# Edits to a minibinder against a HigA2-like protein

The target is a HigA2-like helix-turn-helix domain-containing protein from Azospirillum.

Target sequence: METFEAVGDPGLLHQKNALAGWIALIAEDRGLGAEEIAPIAEIDRELAAAILGGTVMGVPLSVLDRTLRTLENRPH

Starting binder: MRRYLESFRLLARSVLAAVRAMPDVPELREKARRLERVIAEIERILREQDGMPPGELRRAVREKAREVISLARASLAAIEAVRAQ

Every structure and effect on binding described here is a computed estimate, not an experimental measurement.

## S14R

Ser14, in the binder's first helix, grazes the target's Gly11. Replacing it with arginine gives a poorer predicted binder, and the starting sequence remains the working design. The mutant cannot be placed reliably on the target, so any explanation is inference: a long, positive side chain may be ill suited to this spot.

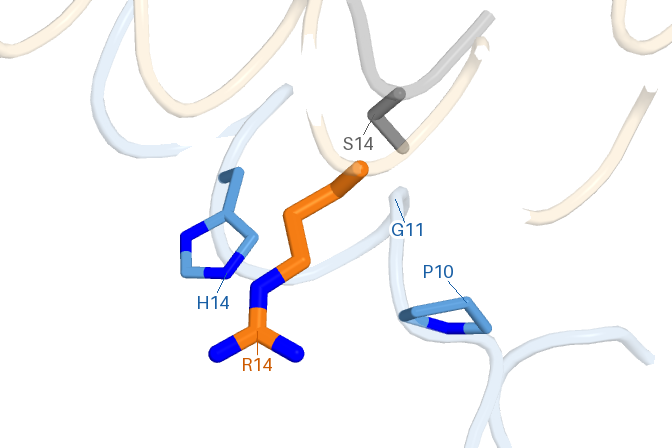
S14R, with the old side chain in gray, the new one in orange and the target's Pro10, Gly11 and His14 in blue. The close-ups each come from a single predicted structure, whose polar contacts are dashed; the text goes by what most predictions agree on, which may be fewer bonds.

## I69L

Ile69, in the binder's third helix, rests against the target's Trp22. The change to leucine is disfavored by the calculation and is dropped. No dependable pose emerges. Since the two residues are equal in size and similarly hydrophobic, the fit probably depends on where the side chain branches.

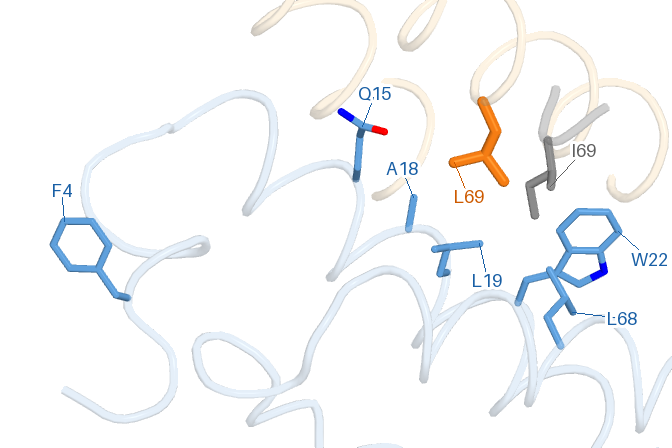
I69L among the target's Ala18, Leu19, Trp22 and Leu68.

## R83Q

Near the binder's C-terminus, Arg83 makes only glancing contact with the target's Ala6. Glutamine here is predicted to be neutral, and the working design is unchanged. Gln83 has no persistent partner on the target, which suggests that the position is peripheral.

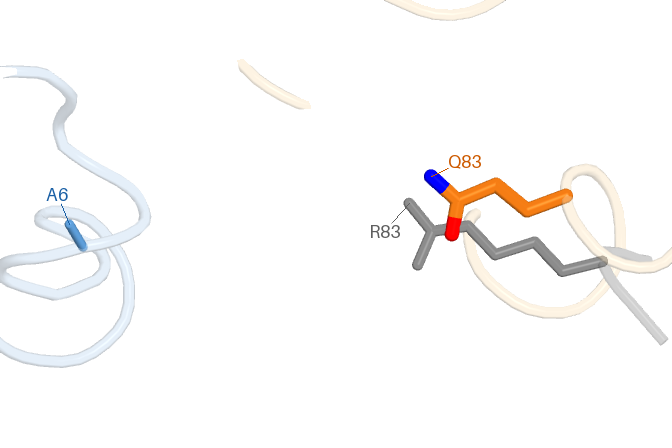
R83Q beside the target's Ala6.

## R73E

The binder's Arg73, in helix 3, lies against the target's Phe4 and Arg69 and forms a salt bridge with its Asp65, although Arg69 brings a like charge close by. This mutant reverses the binder's charge with glutamate. It is far inferior by the score, so arginine stays. The binding mode becomes uncertain, plausibly because attraction to Asp65 turns into repulsion, and any benefit from approaching Arg69 fails to compensate.

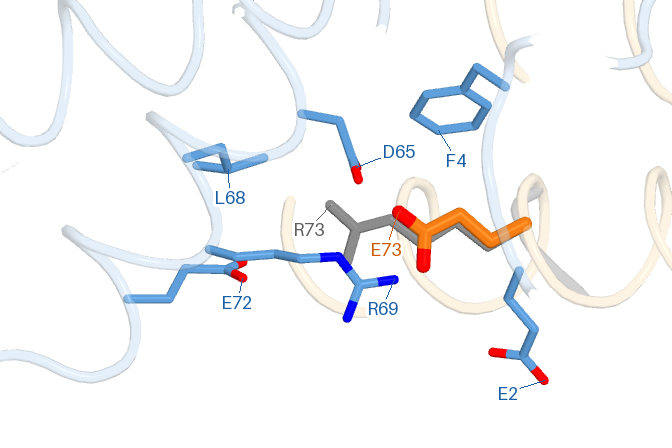
R73E laid onto the earlier design's pose, with the target's Phe4, Asp65, Arg69 and Glu72.

## A72L

Ala72 of helix 3 just reaches the target's Phe4. Enlarging it to leucine is predicted to be deleterious, and the edit is discarded. The model offers no trustworthy complex. A light contact need not mean spare room, and leucine may crowd either the target or the binder's own helices.

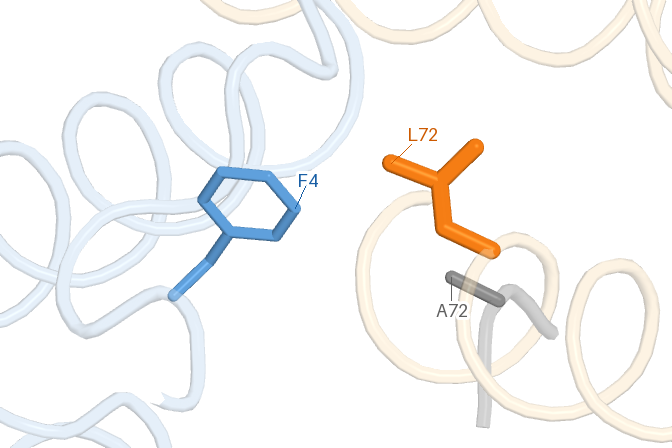
A72L next to the target's Phe4.

## A65P

The binder's Ala65 sets its methyl group against the target's Trp22. The calculation strongly disfavors proline here, so alanine is retained. The pose is again unresolved. Proline lacks the amide hydrogen that a helix needs, and it probably distorts helix 3 just where it meets the tryptophan.

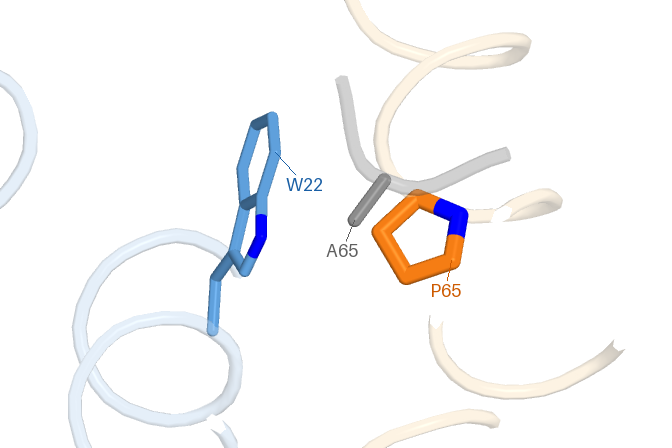
A65P against the target's Trp22.

## S7V

Ser7, in helix 1, brushes the target's Asn17 and Ala18. With valine in its place, the mutant is level with the working design by the score and is not adopted. Val7 does pack against both residues. The binder's Tyr4 also gains contact with the target's Glu28, and its Leu11 with His14, while its Arg73 stops packing against Arg69. The additional contacts bring no net predicted gain.

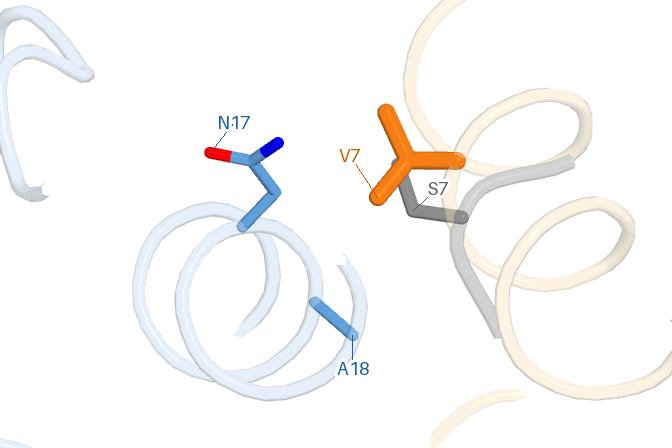
S7V with the target's Asn17 and Ala18.

## F8M

Phe8 projects from the binder's first helix onto the target's Ala18. Methionine makes a poorer predicted binder, and phenylalanine is kept. There is no reliable pose to inspect, but a flexible chain probably cannot reproduce the broad, flat surface of the ring, despite being hydrophobic.

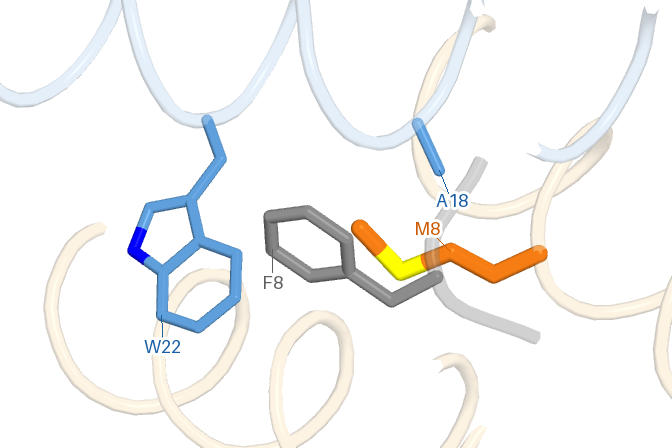
F8M near the target's Ala18 and Trp22.

## S7G

Here the binder's Ser7, in light contact with the target's Asn17 and Ala18, loses its side chain altogether. The predicted effect is neutral, and serine stays. Gly7 retains only a faint contact with Ala18. Taken with valine, this suggests that the interface asks little of position 7.

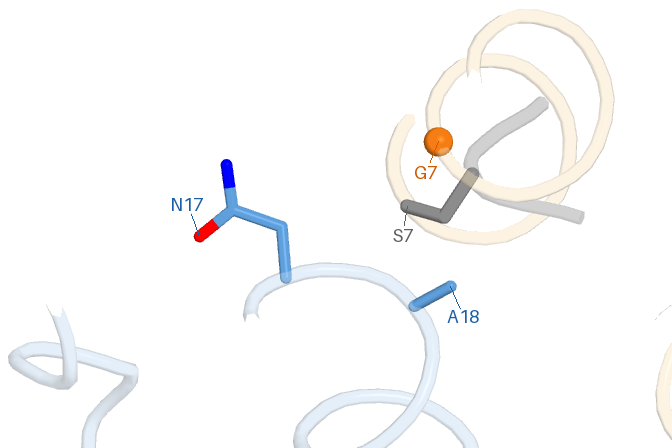
S7G beside the target's Asn17 and Ala18.

## L76Y

Leu76 of helix 3 lies against the target's Phe4 and Val7. The calculation neither favors nor disfavors tyrosine, and the edit is not carried forward. Tyr76 keeps the contact with Phe4 but not with Val7. Elsewhere, the binder's Tyr4 reaches the target's Ala24, and its Arg73 ceases to pack against Arg69. The site apparently has room for a ring without rewarding it.

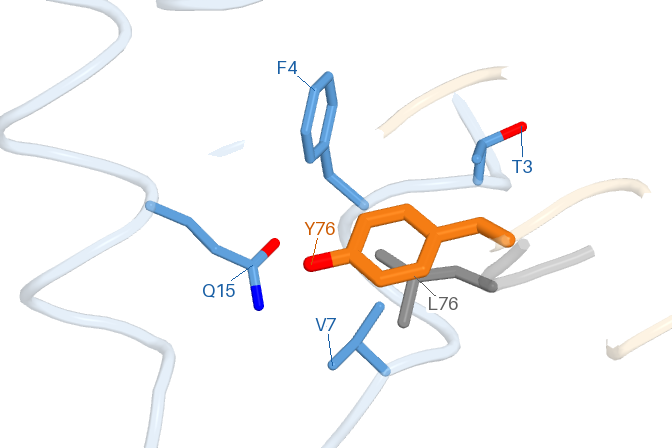
L76Y with the target's Thr3, Phe4, Val7 and Gln15.

## L76V

This mutant shortens the same leucine, which touches the target's Phe4 and Val7, to valine. It is neither a better nor a poorer predicted binder, so Leu76 remains. Val76 makes no lasting contact with the target, implying that the leucine's packing contributes little.

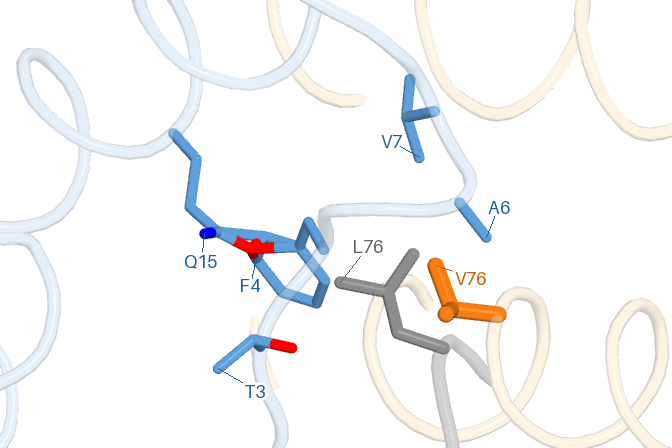
L76V near the target's Phe4, Ala6 and Val7.

## F8W

The binder's Phe8, over the target's Ala18, now becomes tryptophan. The result is inferior by the score and is set aside. With no well-defined complex, I can only suggest that the indole is too bulky. Together with methionine, it points to a requirement for a particular shape.

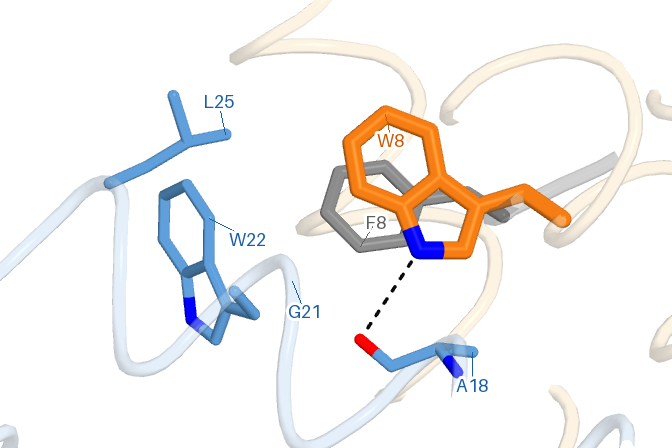
F8W among the target's Ala18, Gly21, Trp22 and Leu25.

## L76P

Proline replaces the binder's Leu76, the neighbor of the target's Phe4 and Val7. This edit is predicted to be deleterious and is not kept. The binder has no convincing placement. Because valine gives up the same contacts at no evident cost, the likelier cause is disruption of the helical backbone.

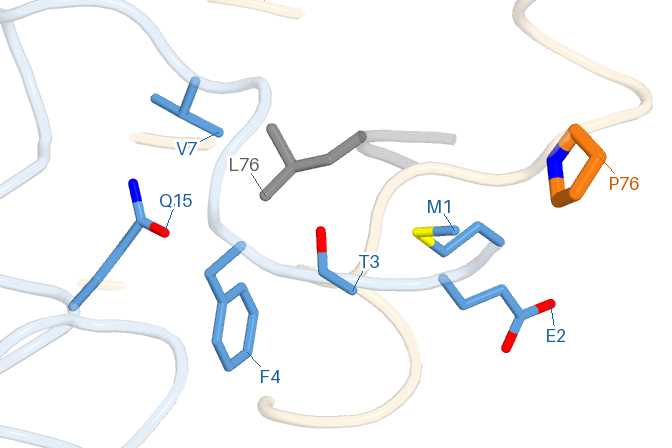
L76P laid onto the earlier design's pose, with the target's Thr3, Phe4 and Val7.

## L11Y

Leu11, in helix 1, sits against the target's Gln15 and Ala18. With tyrosine here, the mutant is a far better predicted binder and becomes the working design.

Tyr11 keeps both contacts, extends onto the target's His14 and makes a hydrogen bond to Gln15. Along the same helix, the binder's Tyr4 gains contact with the target's Ala24, and its Phe8 with Gly21. Tyrosine probably suits this partly polar patch because it combines a broad packing surface with a polar hydroxyl, and it may seat the whole helix more snugly.

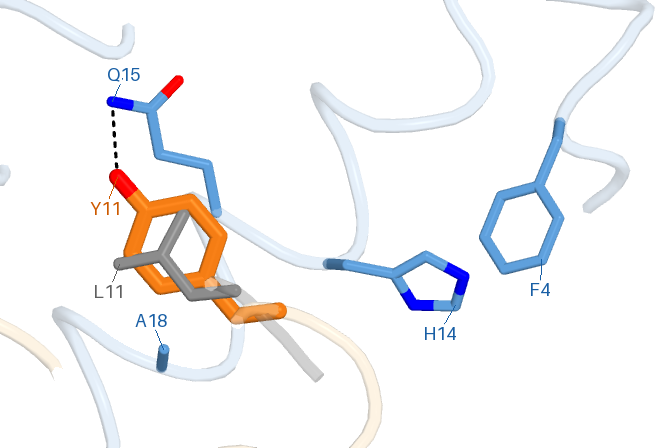
L11Y with the target's Phe4, His14, Gln15 and Ala18.

## Y4L

In the working design, which now carries L11Y, the binder's Tyr4 covers the target's Gly21, Ala24 and Leu25. Substituting leucine makes no real difference by the score, so tyrosine is retained. Leu4 still meets Gly21 and Leu25 but gives up Ala24. In helix 3, the binder's Arg66 settles against the target's Trp22, while its Val61 leaves Leu25. An aliphatic side chain seems adequate for this nonpolar patch.

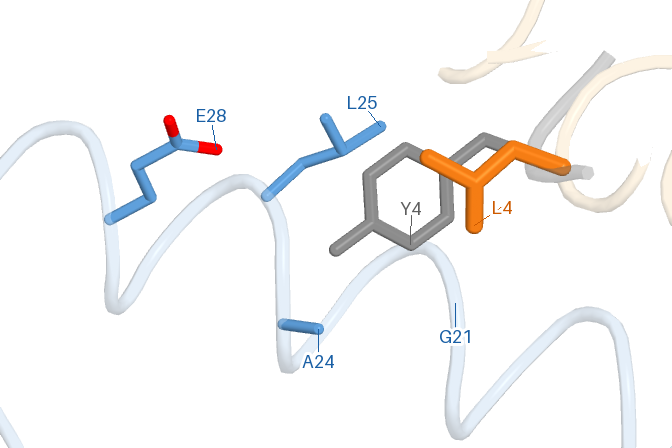
Y4L over the target's Gly21, Ala24, Leu25 and Glu28.

## R66K

The binder's Arg66 only skims the target's Trp22. Lysine is predicted to be neutral and is not taken up. Lys66 packs against the tryptophan, while the binder's Val61 loses contact with the target's Leu25. Both side chains are long and positive, which may explain why either serves beside the indole.

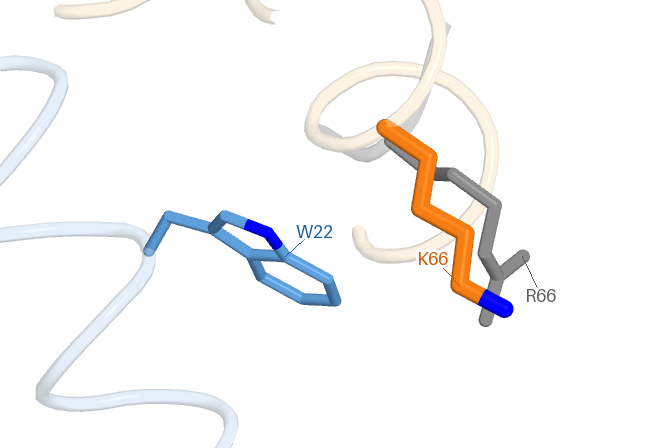
R66K beside the target's Trp22.

## F8Q

In the working design, the binder's Phe8 nestles among the target's Ala18, Gly21, Trp22 and Leu25. Glutamine is strongly disfavored by the calculation, and Phe8 stays. The mutant has no credible pose. It presumably loses the ring's fit, as methionine and tryptophan seem to, and also puts a polar amide into nonpolar surroundings.

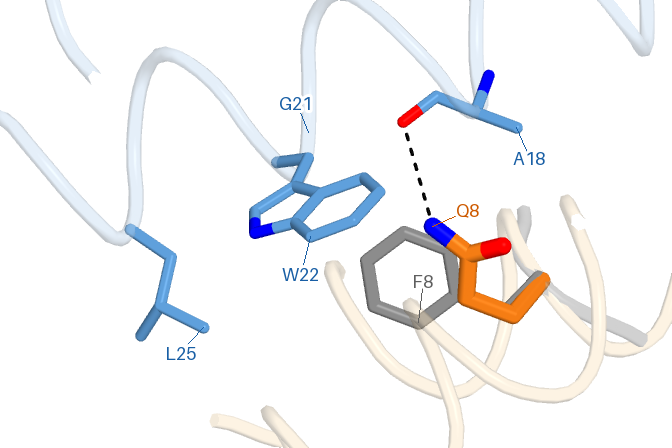
F8Q among the target's Ala18, Gly21, Trp22 and Leu25.

## S14D

With Tyr11 present, the binder's Ser14 lightly touches the target's Gly11 and His14. Changing it to aspartate is predicted to be beneficial, and the edit joins L11Y in the working design.

Asp14 packs against His14 and forms a hydrogen bond with it. The binder's Arg66 also comes to rest on the target's Trp22, although its Arg58 loses a salt bridge to Glu28. A short carboxylate is a natural partner for a histidine that can donate a hydrogen bond. That would also fit the poorer prediction for arginine, though arginine was tried before Tyr11 was in place.

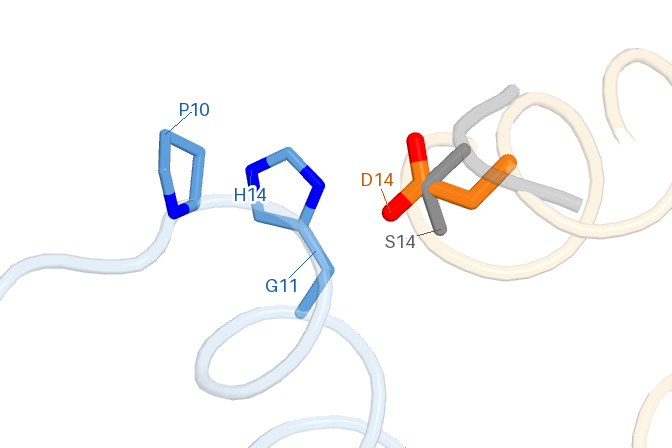
S14D with the target's Pro10, Gly11 and His14.

## R62S

Arg62 of helix 3 lies against the target's Trp22 and Asp29, forming a salt bridge with the latter. The serine mutant is comparable by the score, and arginine is retained. Ser62 only brushes Trp22 and Leu25, and the binder's Val61 loses its contact with Leu25. The salt bridge appears dispensable, perhaps because water competes well for these charges.

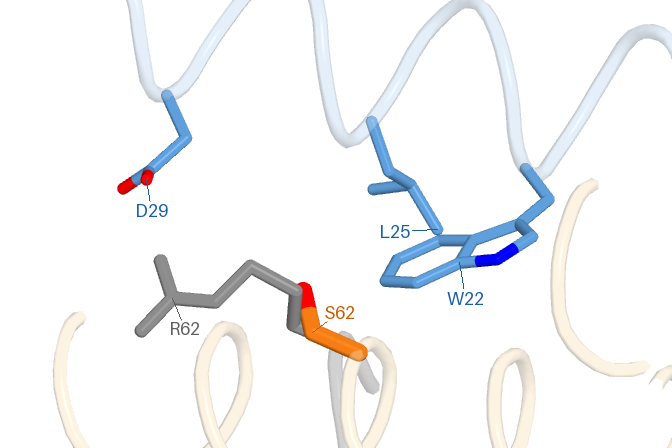
R62S near the target's Trp22, Leu25 and Asp29.

## The design with L11Y and S14D

The best design carries L11Y and S14D. It is a far better predicted binder than the starting sequence, and its interface is modelled with confidence.

Final binder: MRRYLESFRLYARDVLAAVRAMPDVPELREKARRLERVIAEIERILREQDGMPPGELRRAVREKAREVISLARASLAAIEAVRAQ

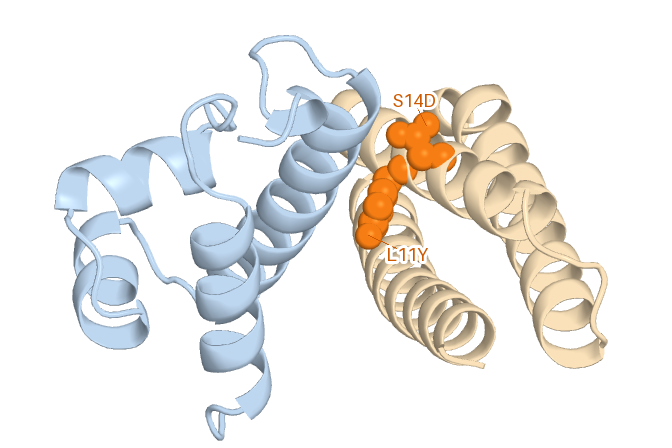
The whole final complex, with the target in pale blue, the binder in pale orange and the changed side chains, Tyr11 and Asp14, as orange spheres.

## What this target wants from a binder

The predictions favor a binder whose first helix follows the target from His14 to Leu25. At binder position 8 they favor phenylalanine, against the target's Ala18, Gly21, Trp22 and Leu25, over a flexible, larger or polar replacement. At the more polar end, they favor side chains that both pack and form hydrogen bonds: tyrosine at 11 for the target's Gln15, and aspartate at 14 for its His14.

In helix 3, the calculation favors keeping the binder's Ala65 and Ile69 against the target's Trp22, and a small residue at 72. It also favors the binder's Arg73, which in the final model forms salt bridges with the target's Asp65 and Glu72. Binder positions 4, 7, 62, 66 and 83 tolerate the substitutions tried, as does 76 apart from proline, so a contact alone is a weak guide to importance.

The predictions argue against proline within helix 3, a negative charge at 73, arginine at 14, and leucine at either 69 or 72.